# Side-chain swaps in a minibinder against a RiboL-PSP-HEPN protein

The starting design is a 92-residue minibinder that lays two helices and their connecting loop against a mostly helical face of its target, a RiboL-PSP-HEPN domain-containing protein from Cyanophyceae. All structures and effects on binding described here are computed predictions, not measurements.

Target sequence: MSLQSFHRRKTKIDSLIDKAKTIDDIEINNDFARYITVRISGLIEVTVRECYDQYTSGKAAPDVHRYVRRKLKRFQNPRVKDVIELARDFNEGWAVELEGIDLEVRDAVDSIVTIRHSVAHGGEQGVTLAKVEQYYQQVLKFLELIQRQCEIM

Starting binder: EHHRDEREEIEAIVFEAFFELEEDAEEDEEDIEKGFVDPDDVFEYLEIKARLMLRLMRMSPDFREEKEEIKRFLKRIAQKLLAAAEKAERRG

Predicted starting complex, target first:
């Protein structure tokens, strides 16, 4: 379920990046960068929520799973620190592992969230397709780690 | 010749994006129902994608005549997602 869903969403983002690269127009490339950033932000939120929901569904009584699902519904626009604290509520070892991720990975996730907020308010200067693609590769490492922790690999 | 090749690629991208709107909407409806995404975010994604599509269509004369049909289709997609969001709120 969730691994196939993750790969489907990843394939769509990969396709958007490939399409953007075929156009030699800086204004269009910047528009693609904005849209791709928003899609990457969505990938982060959906993947984190789906991983923890699936993990809980397989481990917890229905009443506890319902509580977790309500908690996950309120989890929005996460920076790495927010994901770490959510992970800590499930498993201290998960949180410690996430605290130890490469600074480049942490920077990429947080940058996507910051850019997404800027795009939502109609502002976005200096976001390039190349930079968004670099962030994207690091975001994938972050999400794959969470998938592994939740036994979804 | 360079402008001609780029126009053909832009047209292909617009066509693919139009086809993908239905697939994206179906996935987004499921995510809304499961509580994995905030419906407000999904509308923002659609708005940004639509702006990108409209900019691409202005660069290709072949899509000028279809612009209004595409706008009506985008409105239908937005209405479909609104229905999903309303249904999810009644359950929650």
């Amino acid at each position: 379920m969730s691994l196939q869903s993750f790969h489907r969403r990843k394939t769509k983002i990969d396709s958007l990046i490939d399409k953007a690269k075929t156009i030699d127009d800086i204004e269009i490339n910047n528009d693609f960068a904005r849209y791709i950033t928003v899609r990457i932000s969505g990938l982060i939120e959906v993947t984190v929520r789906e991983c923890y929901d699936q993990y809980t569904s397989g481990k917890a009584a229905p009443d506890v799973h319902r509580y977790v699902r309500r908690k996950l519904k309120r989890f929005q626009n996460p920076r790495v620190k927010d994901v770490i604290e959510l992970a800590r509520d499930f498993n201290e070892g998960w949180a410690v592992e996430l605290e130890g991720i490469d600074l480049e990975v942490r920077d990429a996730v947080d940058s996507i969230v910051t850019i997404r907020h800027s795009v939502a308010h109609g502002g976005e200067q200096g976001v390039t397709l190349a930079k968004v693609e670099q962030y994207y590769q690091q975001v994938l490492k972050f999400l794959e780690l969470i998938q592994r922790q939740c036994e979804i690999m | 010749e360079h402008h001609r090749d780029e126009r053909e690629e832009i047209e292909a991208i617009v066509f693919e994006a139009f086809f993908e709107l239905e697939e994206d909407a179906e996935e987004d409806e499921e995510d809304i129902e499961k509580g994995f995404v905030d419906p407000d975010d999904v509308f923002e994604y659609l708005e940004i994608k639509a702006r990108l599509m409209l900019r691409l269509m202005r660069m290709s004369p072949d899509f000028r005549e279809e612009k209004e049909e595409i706008k009506r289709f985008l409105k239908r997609i937005a209405q479909k997602l609104l229905a999903a969001a309303e249904k999810a709120e009644r359950r929650g």

Acidic residues on binder helix 1 pair with target R8, R9, K12 and K19. In the loop, F36 rests against target V46, R49, E50 and D53. Helix 2 covers a hydrophobic strip formed by target I28, F32, Y35 and V38. Each mutant is compared with the template, the best design up to that point.

## 1. E27P+K34R+M59E

The E27P+K34R+M59E mutant ranks far worse and cannot be placed reliably on the target. In the template, binder E27 forms salt bridges with target R8, R9 and K12, binder M59 touches target I28, and binder K34 has no stable partner. Lost charge pairing and a proline within a helix are plausible causes, though the swaps are not separated here.

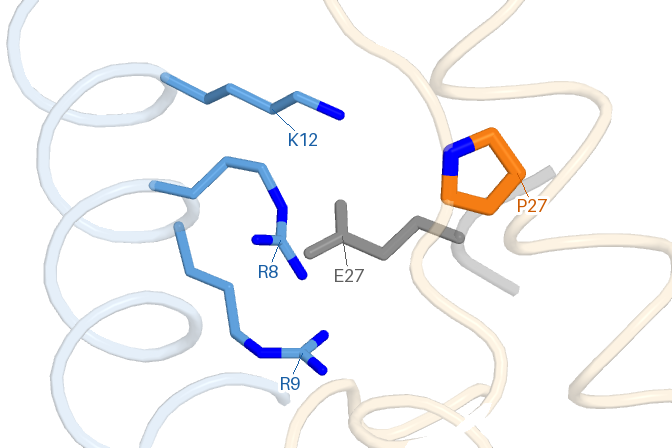
E27P laid onto the template's pose, with the old side chain in gray, the new one in orange and target R8, R9 and K12 in blue. Each close-up shows one of several predicted models, with close polar atoms joined by dashes; only those that persist from model to model count as bonds in the text.

## 2. Y45L

Y45L, in helix 2, ranks worse. Tyrosine lies against target V38, while leucine also reaches Y35 and R39. The wider contact does not help, perhaps because a wholly nonpolar side chain is a poor neighbor for arginine.

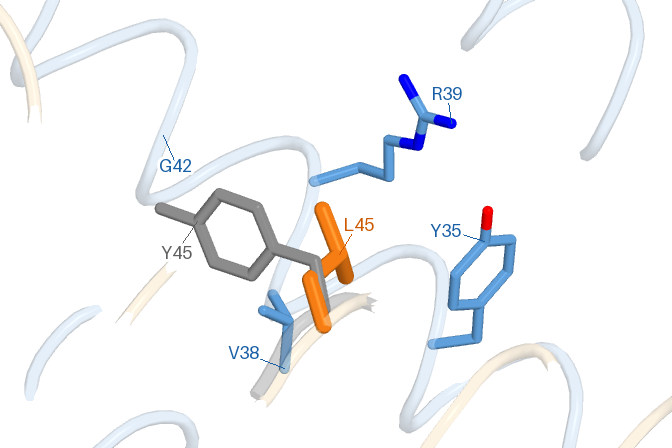
Y45L beside target Y35, V38, R39 and G42.

## 3. E27M

With E27M alone, the design ranks far worse, and its placement becomes uncertain. Methionine suits a helix but cannot replace the salt bridges to target R8, R9 and K12, which suggests that the negative charge itself matters.

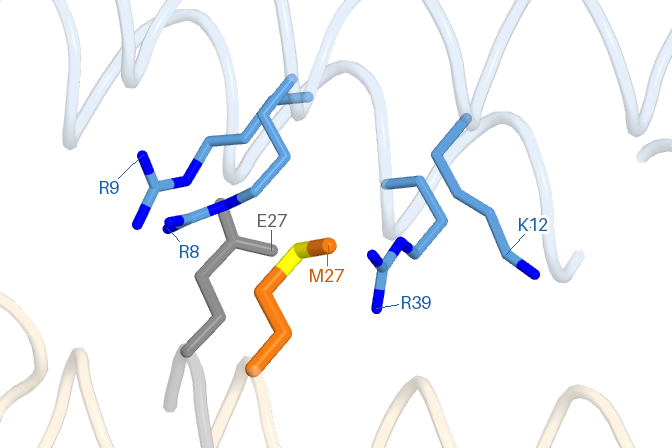
E27M with target R8, R9, K12 and R39.

## 4. E9A+E20K+F36L

E9A+E20K+F36L ranks worse. Binder E9 only grazes target T22, and alanine has no lasting contact. E20K turns a salt bridge with target K19 into a meeting of positive charges. F36L keeps the backbone hydrogen bond to target R49, but its packing shrinks to E50. Repulsion may contribute, although no swap is tested alone.

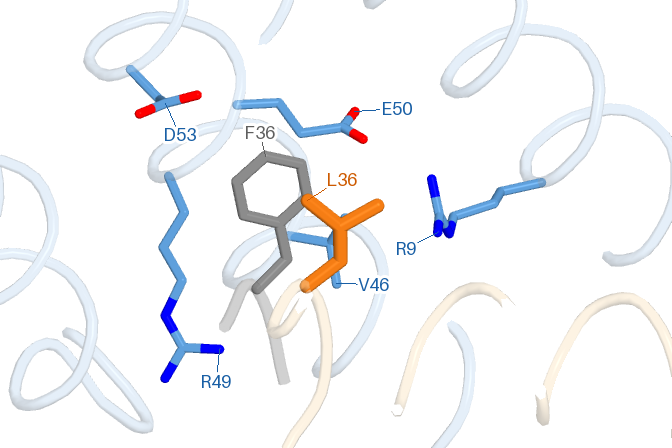
F36L near target R9, V46, R49, E50 and D53.

## 5. Y45Q

Y45Q ranks better and becomes the template. Glutamine keeps the contact with target V38 and adds R39, while binder D41 gains a backbone hydrogen bond to target R116. Leucine also reaches R39 yet ranks worse, so a polar tip probably suits this edge of the hydrophobic strip.

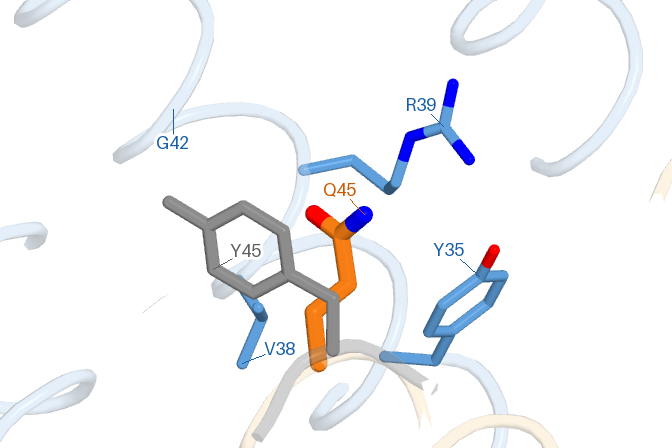
Y45Q beside target Y35, V38, R39 and G42.

## 6. D41H

The D41H mutant ranks far better and is carried forward. The aspartate, early in helix 2, pairs with target R116 but sits close to the negative target E45. Histidine gives up the R116 contacts, hydrogen-bonds to E45 and nestles against E45 and Q76. Replacing repulsion with a hydrogen bond is the likely benefit. The whole binder also shifts, bringing its I10 onto target I28 and taking its I13 off target I23, so the gain may not be purely local.

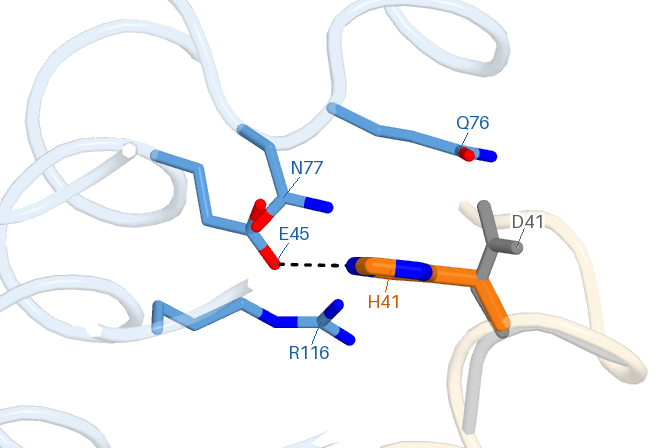
D41H with target E45, Q76, N77 and R116, the old binder laid onto the new pose.

## 7. L56M

L56M ranks about level with the template and is not kept. Both side chains reach from helix 2 to target D31 and F32. Methionine also touches target Y35, to no evident advantage.

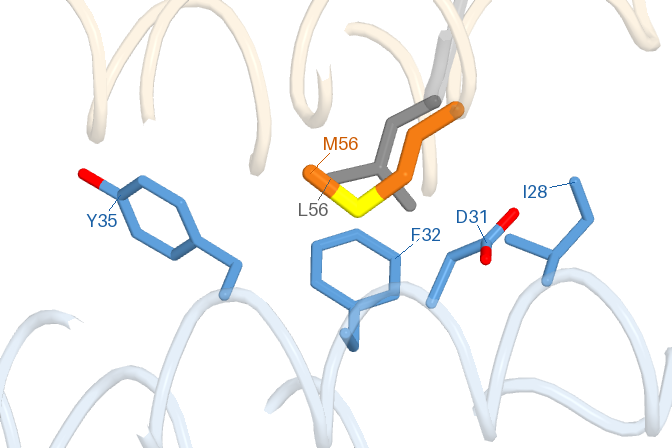
L56M against target I28, D31, F32 and Y35.

## 8. V37A

The loop swap V37A ranks worse. Valine only brushes target R49 and K73, and alanine is similarly marginal at V46 and R49. The binder shifts, however, and its E6 and I10 leave target I23 and I28, respectively. Valine may support the loop's shape, since its direct contacts explain little.

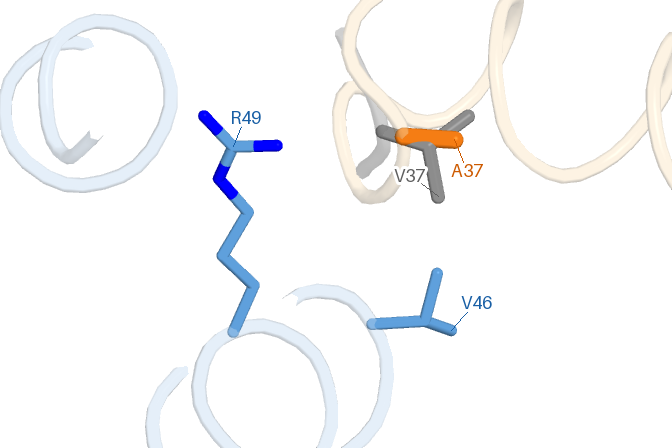
V37A near target V46 and R49, the old binder laid onto the new pose.

## 9. F36L+L52I+M59H

Together, F36L+L52I+M59H rank better, giving a new template. In the loop, leucine retains target D53 and L72 but drops phenylalanine's contacts with R49, E50 and R69. On helix 2, I52 adds target R34 to Y35 and V119, and H59 rests on target I28 as methionine does. Binder V14, K34 and V37 gain contacts with target F32, R69 and R49, respectively. The credit belongs to the combination, and F36L also appears in the lower-ranking mutant 4.

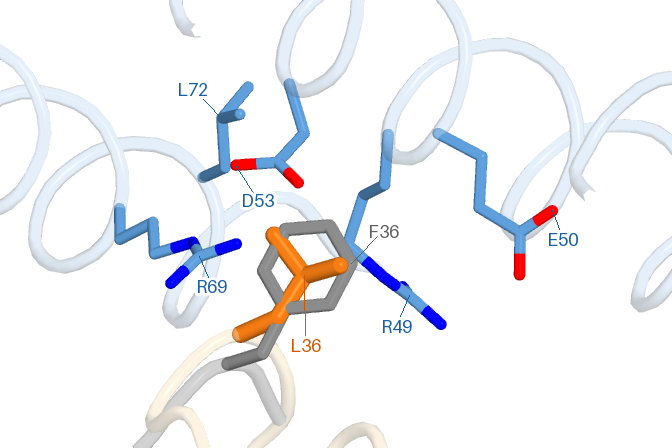
F36L among target R49, E50, D53, R69 and L72.

## 10. I10M+K49L+M53L

I10M+K49L+M53L ranks far worse. Binder position 10 trades target F32 for D25, position 49 loses target V38, and position 53 lets go of target Y35. The binder moves, breaking the salt bridge from its E20 to target R39. Thinner coverage of the hydrophobic strip may explain the drop.

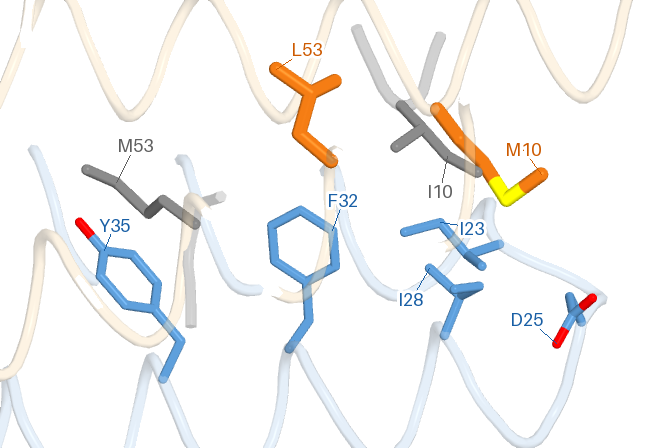
I10M and M53L with target I23, D25, I28, F32 and Y35.

## 11. D24I

D24I leaves the ranking essentially unchanged, and the template stands. Salt bridges from helix 1 to target R8, R9 and R39 give way to simple packing against R39. Nearby binder acids such as E20 and E27 may make this charge dispensable.

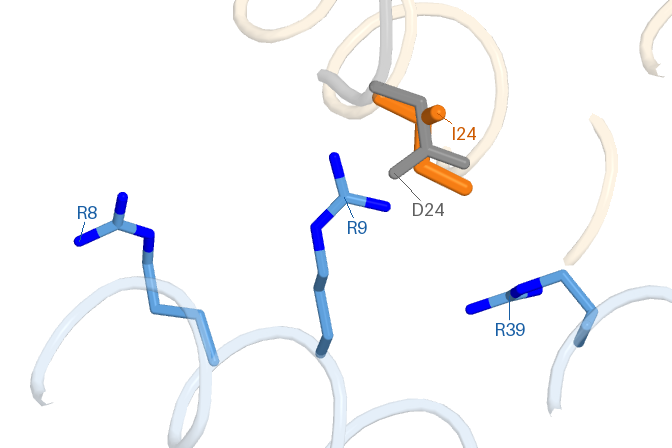
D24I facing target R8, R9 and R39.

## 12. K49I

The single swap K49I ranks far worse. Lysine lies across target Y35 and V38, despite the nearby positive charge of target R39. Isoleucine retains only Y35, the pose shifts, and binder I10 loses target F32. Lysine's long, flexible chain probably supplies a reach that shorter, branched residues lack.

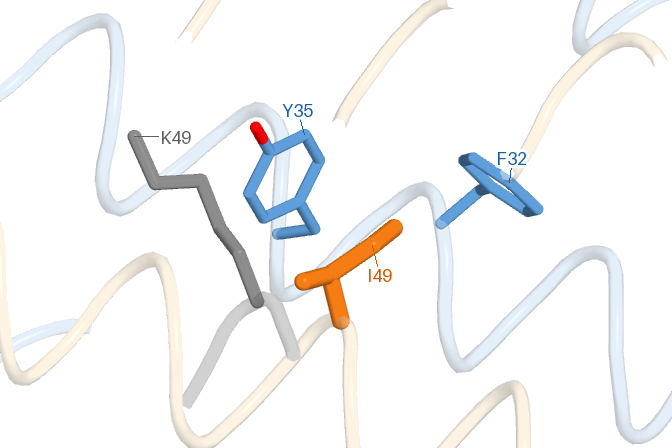
K49I by target F32 and Y35, the old binder laid onto the new pose.

## 13. E44Q+K49L+M53F

E44Q+K49L+M53F ranks worse. Binder Q44 replaces a salt bridge to target R116 with hydrogen bonds and touches target V38 and A120. Binder L49 loses target V38, binder F53 loses target Y35, and the pose shifts. Every mutant lacking K49 moves and ranks lower, which points to that swap as a contributor here.

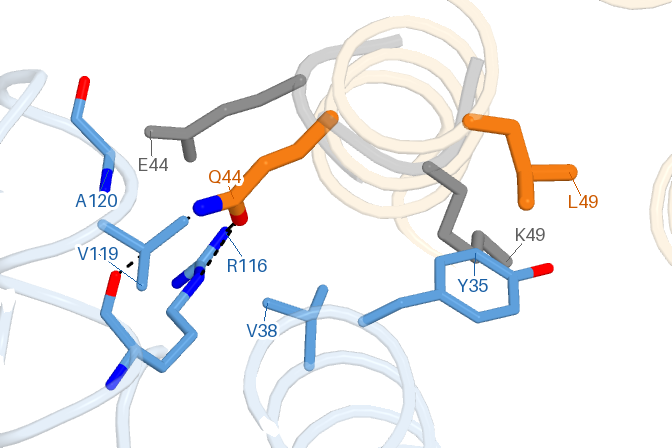
E44Q and K49L with target Y35, V38, R116, V119 and A120, the old binder laid onto the new pose.

## 14. E30F

E30F ranks much the same as the template and is not adopted. Neither side chain at this helix 1 position holds a contact with the target. A new salt bridge from binder K34 to target D53 brings no clear gain.

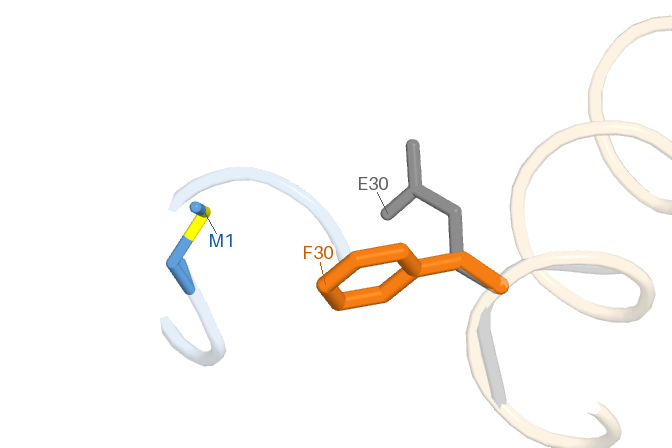
E30F shown with target M1.

## 15. E20F

The ranking hardly moves with E20F, so the template is retained. Glutamate leans on target K12 and pairs with R39, whereas phenylalanine lies against K12 and L16. The added hydrophobic contact may offset the lost salt bridge.

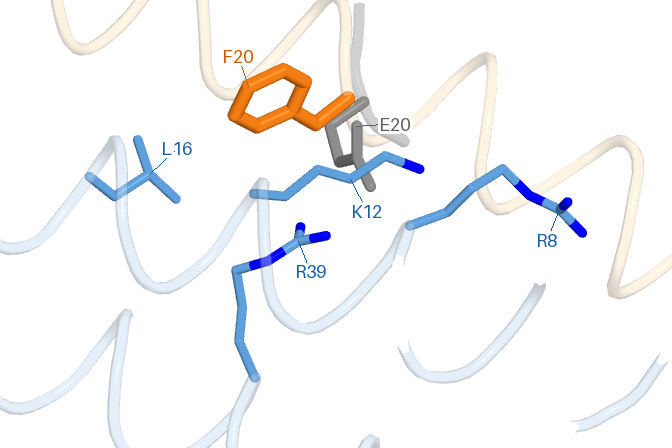
E20F among target R8, K12, L16 and R39.

## 16. I10M+A17Q+D28E

I10M+A17Q+D28E, all on helix 1, ranks on a par with the template and is not kept. Binder M10 holds target I28 and F32 but loses I23. Binder Q17 keeps alanine's contact with target Y35, hydrogen-bonds to it and reaches target L16. Binder E28 pairs with target R9 and R49, where aspartate only skims R9. Gains and losses may cancel.

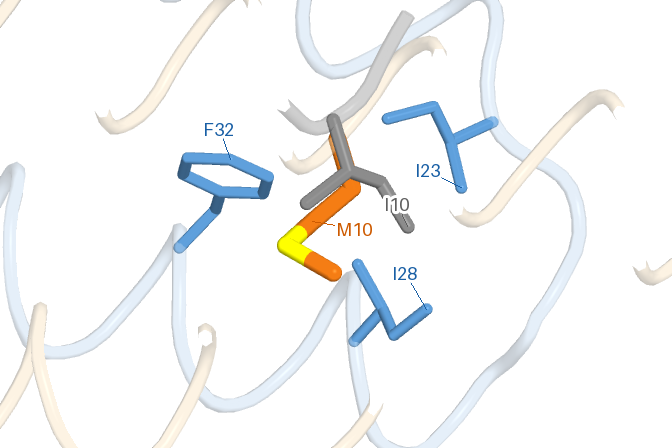
I10M against target I23, I28 and F32.

## The best design and what the target favors

The best design is mutant 9, which carries F36L+D41H+Y45Q+L52I+M59H. It ranks far better than the start, and its interface is predicted with confidence.

Final binder: EHHRDEREEIEAIVFEAFFELEEDAEEDEEDIEKGLVDPDHVFEQLEIKARIMLRLMRHSPDFREEKEEIKRFLKRIAQKLLAAAEKAERRG

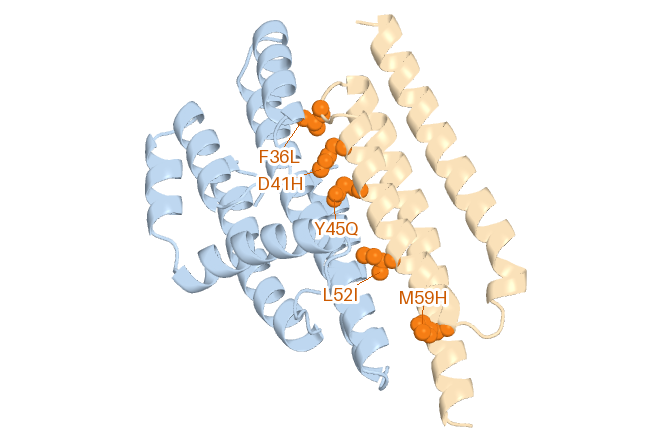
The final complex, with the target in pale blue, the binder in pale orange and side chains that differ from the start as orange spheres.

The predictions favor a binder that covers target I23, I28, F32, Y35 and V38 with nonpolar side chains, here binder I10, I13, V14, I48, I52, M53 and L56, together with the long chain of K49. They also favor an acidic helix 1 facing target R8, R9, K12 and K19. Binder E27 appears especially important, while its E20 and D24 each tolerate a hydrophobic replacement.

On binder helix 2, the preferred residues are a hydrogen-bonding histidine at 41, opposite target E45, and a polar glutamine at 45. Binder L36, I52 and H59 are supported only as a set. For predicted binding, the choices to avoid in the binder are losing the charge at 27, an aspartate at 41, leucine at 45, a branched hydrophobic residue at 49, and trimming V37 to alanine.